# Mutating a nanobody against RNA polymerase sigma70 factor

The target is an RNA polymerase sigma70 factor from Streptomycetaceae.

Target sequence: MLVRRHGPVLLRLAEQLLGSAAEAEDAVQEALVSAWRRLPEFRREAAFGSWMYRIVTNRCLNVLRARRPLTPLEAVAEPAAPESTASPERAAVTGAAVHALHEALSGLSPEQRACWVLREFHDLSYEDIAKTVGISQQAVRGRIFRARRALTEAMAAWR

Starting nanobody, numbered sequentially along the chain: DVQLVESGGGLVQPGGSLRLSCAASGFTSSISKMGWFRQAPGKEREFIGAILIGIGLIFYAVSEKGRFTISRDNSKNTLYLQMNSLRPEDTAVYYCAAKLSFEGRSEPYTYWGQGTLVTVSS

The two are predicted to dock like this:
Amino acid sequence: MLVRRHGPVLLRLAEQLLGSAAEAEDAVQEALVSAWRRLPEFRREAAFGSWMYRIVTNRCLNVLRARRPLTPLEAVAEPAAPESTASPERAAVTGAAVHALHEALSGLSPEQRACWVLREFHDLSYEDIAKTVGISQQAVRGRIFRARRALTEAMAAWR
Amino acid sequence: DVQLVESGGGLVQPGGSLRLSCAASGFTSSISKMGWFRQAPGKEREFIGAILIGIGLIFYAVSEKGRFTISRDNSKNTLYLQMNSLRPEDTAVYYCAAKLSFEGRSEPYTYWGQGTLVTVSS
């Protein structure tokens, strides 16, 4: 029940962070295993979504931090799930923009990327982002500000 | 301050279409994101989709199945929601929301419209 309710959103989060459907699936699977091992820490269903966001995000951050300074075009070039919700019209517009966004995101630090994705795509408050990433709210603001600026410049052609 | 006013709601038959509008006024040059939400009676507010103004990216909720399309008219500071193949379960109050590039508040959306009612019924 809880996994079914949150699974698609968590997978989308991991795809946005990692830029690879295969790595995102692996990260979510690892996060779910970790969550089962930590089940005694989960006491209330209302907190499950936030708790899972934290676990998935931290797994993805670990994956990003462990990457060597290679930008394997093969790993980045893998598209998100091709029928991932888009109509042909939206796919044509958002598909090209999503690819450009992914390239621009690779220029951000893992923490900047996580803060920006959680804020812009998942609508978390600064407080919740801070808890999820493990930094202060002020640091969250700073990372989001810099990410917005960098992405706006990198994606000027899409305006 | 930013003011948001939704329009275009009303009664429509199943299978029909509506286009909602959200007119933004005030300090619109500082808006960084605009979005559409809806709230059916007795349910929580549900995200539909949004546009990131600075980069022009439109994205939709995971649950959205391609019946709704977001677009924007920059010259009028107006956000649109085109809704097709409407079903009775689409009956809800539809809200426009916005947030600024610079924001002191923790919440992800600062400004909300009053909402426009869409009723899908035969």

All structures and binding effects described here are computed predictions, and none has been measured experimentally.

## L52Y/S106I

With L52Y/S106I in place, the binder is predicted to fall far short of the starting design, our first template. Binder L52, in CDR2, lies against target W116, E120 and F121, while S106, in CDR3, hydrogen-bonds to target R119, Y126 and E127. The mutant cannot be placed reliably on the target. Tyrosine may crowd the first site, and isoleucine removes a hydroxyl from the second, so either could be responsible.

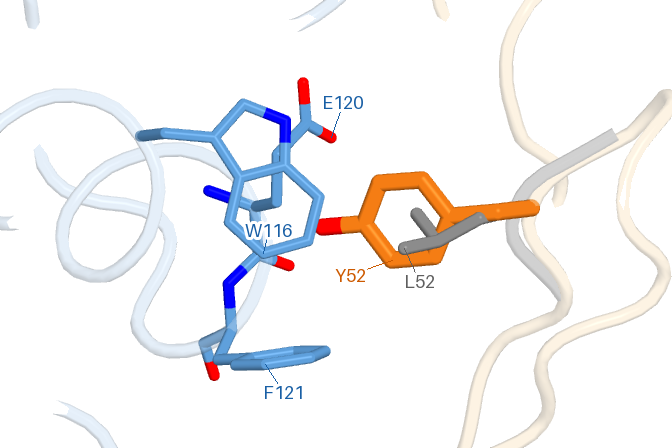
L52Y overlaid on the template's pose, with the old side chain in gray, the new one in orange, and target W116, E120 and F121 in blue. Each close-up shows one of several predicted models, with close polar atoms joined by dashes; the discussion ignores those that don't recur across predictions.

## L52V/I53D

The predicted consequence of L52V/I53D is much weaker binding. Valine shortens the side chain that reaches target W116 and F121. Its CDR2 neighbour I53 only grazes target R159, and although an aspartate might pair with that arginine, no dependable binding mode emerges. Lost packing at 52 is plausible, but so is a loop disturbed by the new charge.

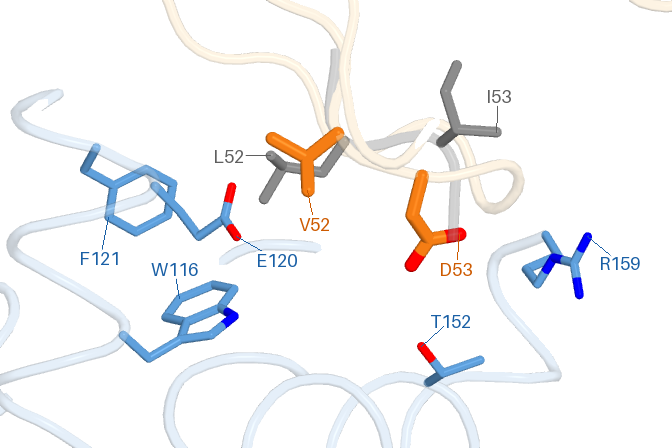
L52V/I53D overlaid on the template's pose, beside target W116, E120, F121, T152 and R159.

## I55L/Y109T

All told, the I55L/Y109T mutant is expected to bind far more weakly. Binder I55, in CDR2, rests on a hydrophobic patch of target W116, L151 and M155, whereas Y109, in CDR3, hardly reaches target D123. Leucine's different branching may fit poorly, or Y109 may support its own loop. Without a trustworthy pose for the mutant, the contacts cannot settle it.

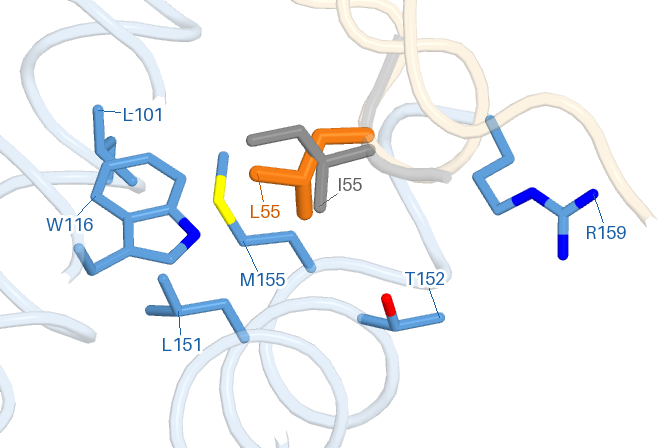
I55L overlaid on the template's pose, with target residues including W116, L151 and M155.

## F59Y

If F59Y is introduced, predicted binding stays about the same. This CDR2 ring keeps its contact with target F121, and the added hydroxyl hydrogen-bonds to the backbone of target E120. The pose shifts, with binder K99 gaining a salt bridge to target D123 and CDR3 trading some backbone hydrogen bonds for others. The new bonds may only repay those lost and the cost of taking the hydroxyl out of water. The template keeps F59.

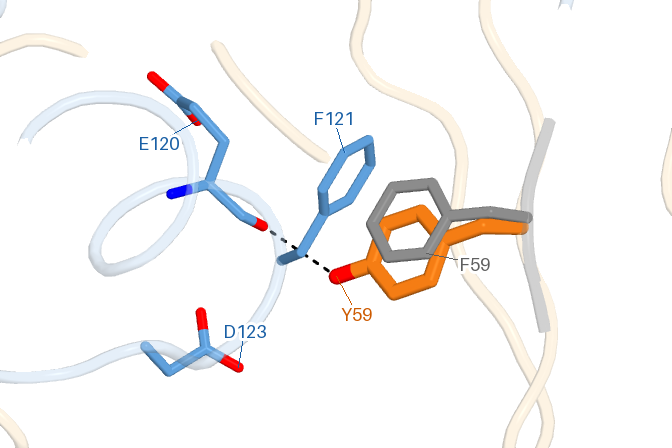
F59Y beside target E120, F121 and D123.

## S101Y

With S101Y in place, the modelled binder underperforms the template by a wide margin. Binder S101, in CDR3, hydrogen-bonds to target R148 through its backbone, which tyrosine could in principle do too. Yet the mutant finds no convincing position, suggesting that the large ring either collides with its surroundings or reshapes the loop.

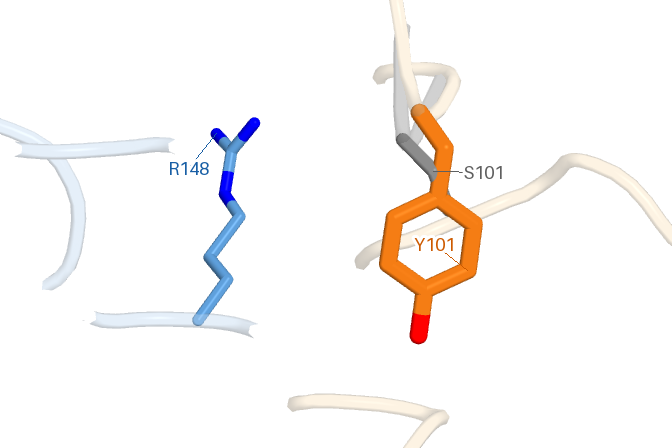
S101Y overlaid on the template's pose, near target R148.

## L57Y

The computed consequence of L57Y is greatly strengthened binding. Binder L57, in CDR2, touches target A97 and F121, and tyrosine keeps those contacts while also reaching target L101. Elsewhere, binder K99 gains a salt bridge to target D123 and moves away from target R148, and the CDR3 backbone bonds rearrange. The same adjustments accompany F59Y without benefit, so the gain probably comes from the broad ring covering this hydrophobic helical surface more fully. This mutant becomes the template.

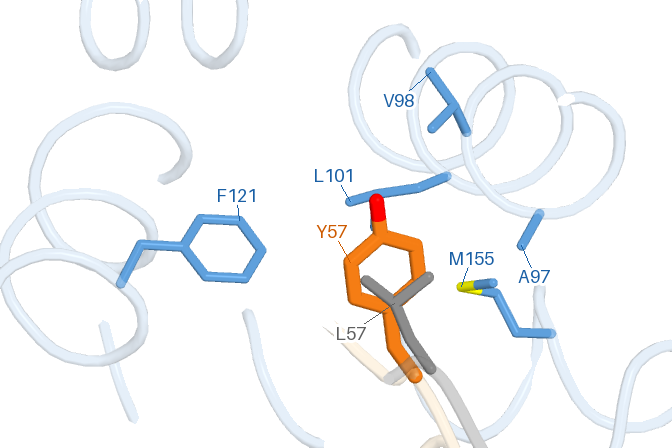
L57Y among target A97, V98, L101, F121 and M155.

## K99R

Overall, the K99R mutant is predicted to bind more strongly. In the template, K99 of CDR3 forms a salt bridge with target D123 and sits near the like charge of target R119. Arginine pairs with target E120 instead, while lying close to both R119 and R148. Its broad guanidinium group may engage the carboxylate well enough to outweigh that repulsion. K99R joins L57Y in the template.

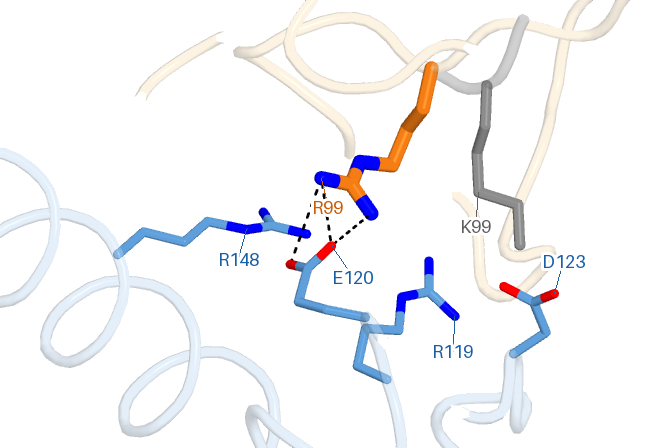
K99R with target R119, E120, D123 and R148.

## I55V/R105G

If I55V/R105G is introduced, binding is expected to remain much as it is. Binder V55 holds on to target L151 and M155 but loses W116. In CDR3, residue 105 bonds to target R119 through its backbone, and glycine preserves that. Binder G54 gains a backbone hydrogen bond to target T152, while framework V62 loses target P8 and V9. The changes may roughly cancel, and neither mutation is kept.

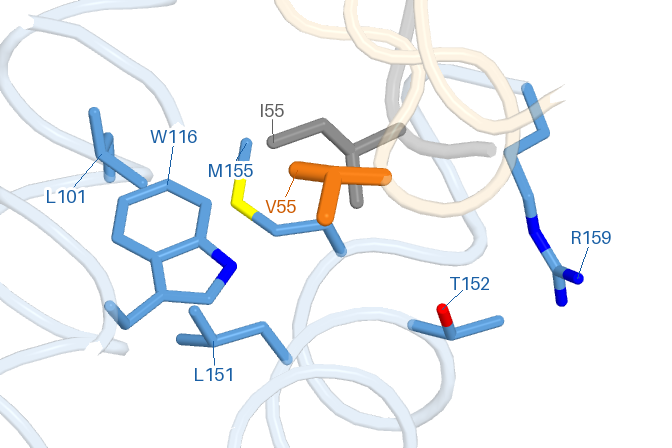
I55V with target residues including W116, L151, T152 and M155.

## R99L/G104N

With R99L/G104N in place, the binder is predicted to underperform the template. Leucine gives up the salt bridge to target E120 and finds no lasting partner, while N104, also in CDR3, settles against target F145. The pose moves, and binder K33 exchanges its bonds to target D123 and the E120 backbone for a salt bridge with E120. Disruption of this charged network is a likely cost, though G104N may contribute.

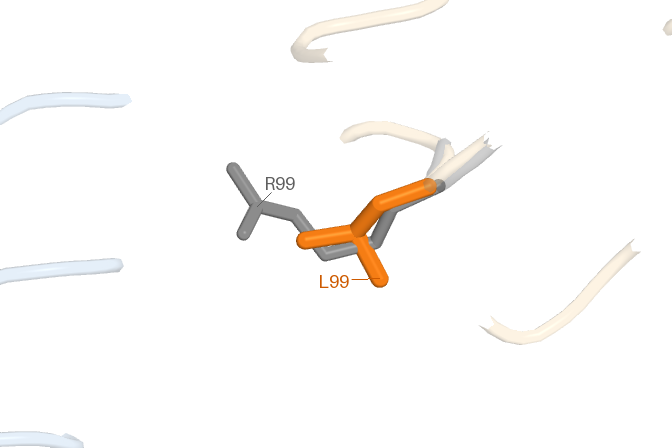
R99L, with the template binder overlaid on the mutant's pose.

## Y57R

The modelled consequence of Y57R is severely weakened binding. Binder Y57 covers target A97, L101 and F121, and with arginine there the complex has no well-defined arrangement. Arginine has the length to reach this patch, but presumably pays heavily for bringing a charge onto a nonpolar surface that accepts leucine and prefers tyrosine.

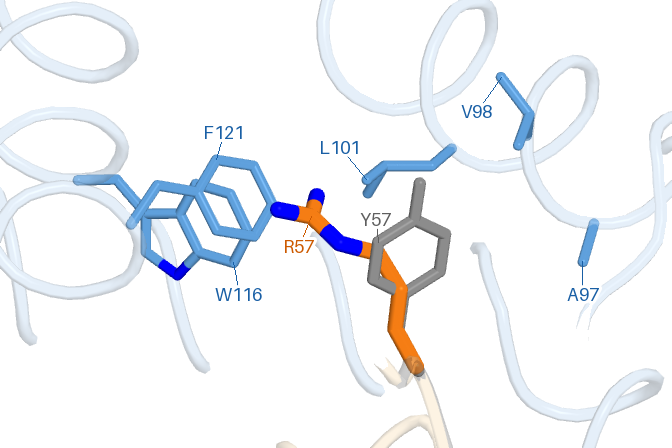
Y57R overlaid on the template's pose, among target A97, V98, L101, W116 and F121.

## Y57H/F59L

Taken together, Y57H/F59L gives a mutant predicted to bind far more weakly. Both original CDR2 rings lean on target F121, and Y57 extends to target A97 and L101. Histidine is smaller and more polar, and leucine lacks a flat aromatic face. No reliable pose remains, perhaps because the cover around F121 is eroded, but the two effects cannot be separated.

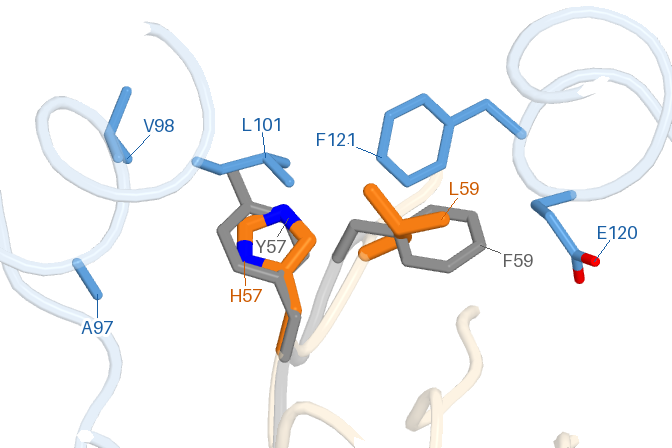
Y57H/F59L overlaid on the template's pose, beside target A97, V98, L101, E120 and F121.

## L52Y/E103M

If L52Y/E103M is introduced, computed binding drops sharply. Binder L52 sits against target W116, E120 and F121, whereas E103, in CDR3, only brushes target R119 and Y126. As with L52Y/S106I, the mutant has no credible placement. The shared tyrosine is the natural suspect, although it is not tested alone, and removing an acid near target R119 could also hurt.

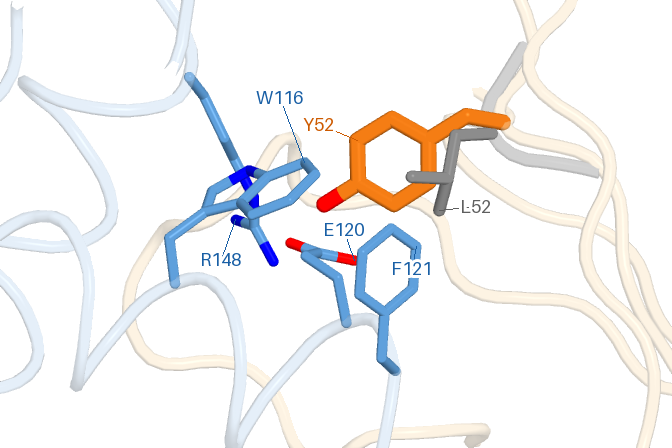
L52Y overlaid on the template's pose, with target W116, E120, F121 and R148.

## L52F/R99E

With L52F/R99E in place, the binder is expected to hold the target less well than the template does. Binder F52 retains leucine's contacts with target W116, E120 and F121, so a ring can fit here, at least in the shifted pose this mutant adopts. Binder E99 pairs with target R148, leaving E120 to form a salt bridge with binder K33. The new pairings may be a poor exchange, or the extra bulk at 52 may strain the fit.

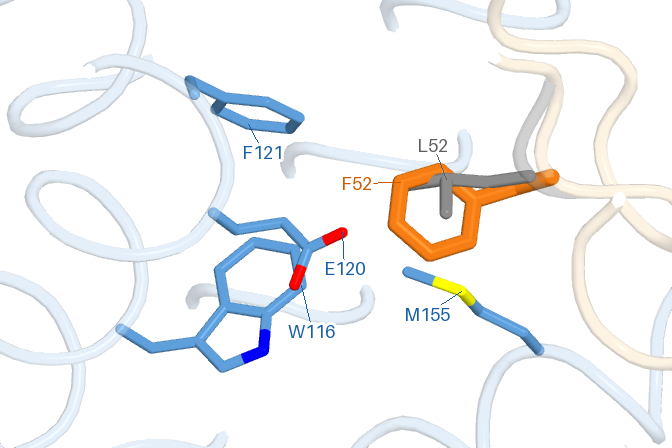
L52F near target W116, E120, F121 and M155, with the template binder overlaid on the mutant's pose.

## G104E

The predicted consequence of G104E is essentially unchanged binding. Binder G104 only skims target Y126, and glutamate makes similarly faint contact with Y126 and R141, forming no salt bridge. Framework K65 gains a backbone hydrogen bond to target T85, without evident benefit. The new side chain probably stays mostly in solvent, and the template keeps glycine.

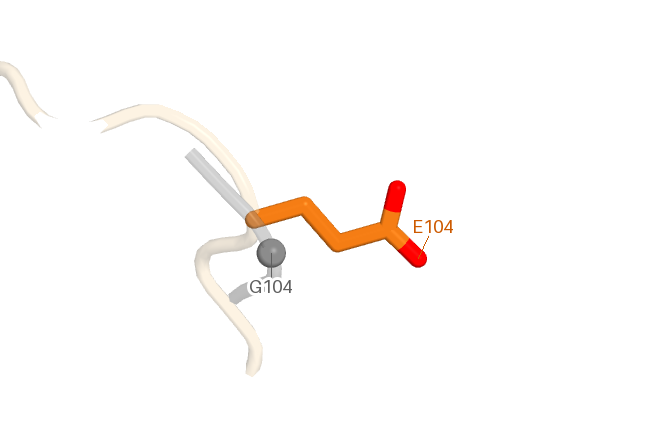
G104E in the binder.

## K33Y

All told, the K33Y mutant is computed to bind much more weakly. Binder K33, in CDR1, hydrogen-bonds to the backbone of target E120 and forms a salt bridge with target D123. Tyrosine replaces that flexible, charged arm with a bulky neutral ring, and the binder no longer docks convincingly. As a single mutation, this is good evidence that the lysine is an anchor.

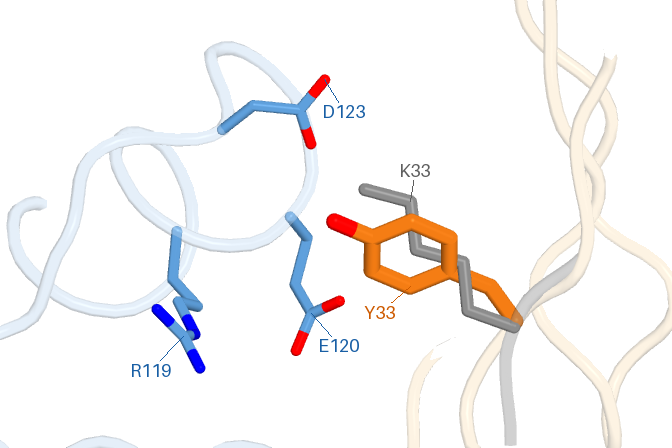
K33Y overlaid on the template's pose, beside target R119, E120 and D123.

## K33R/I55E

If K33R/I55E is introduced, binding is predicted to weaken greatly. Arginine keeps the charge that binder K33 offers target D123, though with a different shape. Glutamate at 55 brings a carboxylate to the nonpolar patch of target W116, L151 and M155. That looks the more costly change, but the mutant's pose is too uncertain to check, and K33R cannot be assumed harmless.

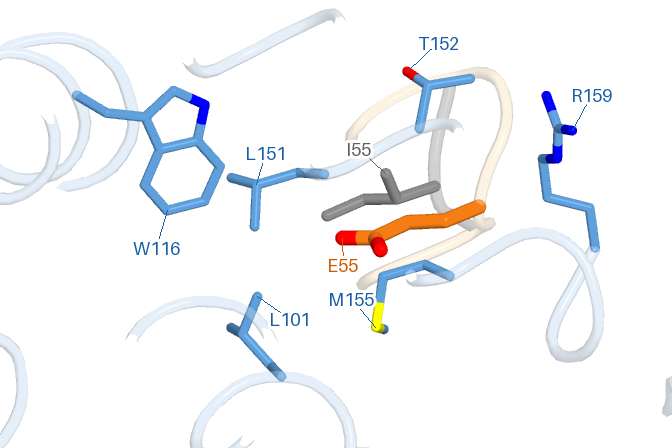
I55E overlaid on the template's pose, with target residues including W116, L151 and M155.

## S101T

With S101T in place, the modelled binder roughly matches the template. Binder S101 now makes only glancing contact with target R148, and threonine does the same. Set beside S101Y, this suggests room for an extra methyl group but not for a large ring. Serine stays.

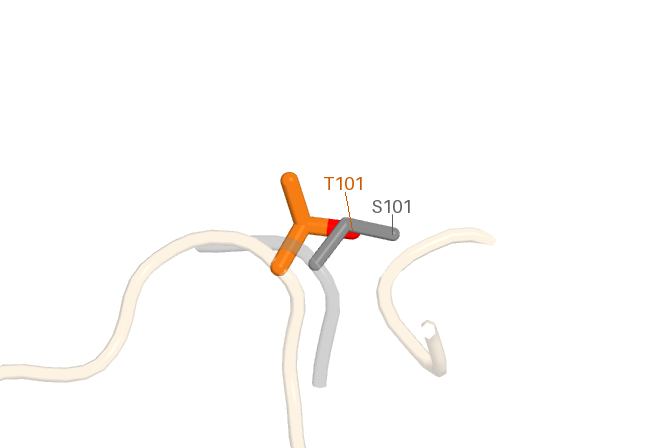
S101T in the binder.

## G56N/S106D

The expected consequence of G56N/S106D is stronger binding. In CDR2, G56 scarcely meets target R159, whereas N56 hydrogen-bonds to the backbone of target W158. In CDR3, the template's S106 has only marginal contact with target S125. D106 rests against S125, hydrogen-bonds to the backbone of target Y126, and bonds to target R119 through its own backbone. These gains seem to outweigh the nearby like charge of target E127. Both mutations are kept, though neither can be credited alone.

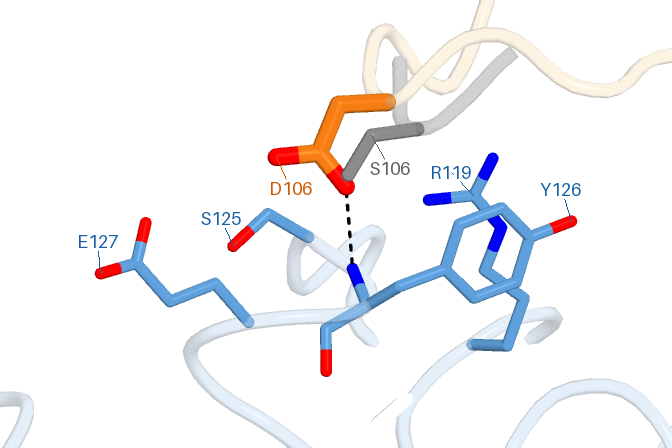
S106D with target R119, S125, Y126 and E127.

## G56N/L57Y/K99R/S106D

The best design of the series carries G56N/L57Y/K99R/S106D. It is predicted to bind far more strongly than the starting nanobody, and its interface is modelled with confidence.

Final sequence: DVQLVESGGGLVQPGGSLRLSCAASGFTSSISKMGWFRQAPGKEREFIGAILIGINYIFYAVSEKGRFTISRDNSKNTLYLQMNSLRPEDTAVYYCAARLSFEGRDEPYTYWGQGTLVTVSS

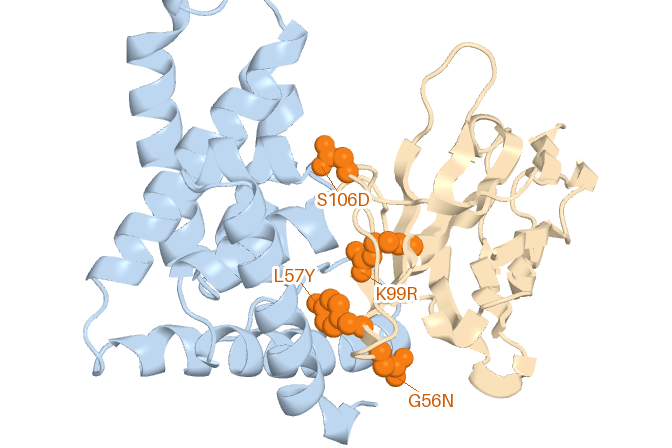
The final complex, with the target in pale blue, the binder in pale orange, and the G56N/L57Y/K99R/S106D side chains as orange spheres.

## What the target wants from a binder

The predictions favor a closely fitted hydrophobic CDR2. Tyrosine at binder position 57 gives the largest gain, finally covering target A97, V98, L101 and F121. Around it, they favor leucine at 52, phenylalanine or tyrosine at 59, and a beta-branched nonpolar residue at 55, against target L151 and M155.

Beside this core, they favor lysine at binder 33 and arginine at 99, facing target D123 and E120. Asparagine at 56 and aspartate at 106, tested only together, supply short polar side chains that bond to the target's backbone. Binder E103 ends up paired with target R119 and R148. Framework Y60, V62, E64 and F68 meet the target around R12 and R90, though their importance is untested.

The predictions argue against arginine at binder 57 and tyrosine at 33 or 101. Less directly, the double mutants warn against resizing L52, putting a charge at 55, shrinking the rings at 57 and 59 together, or removing the positive charge at 99.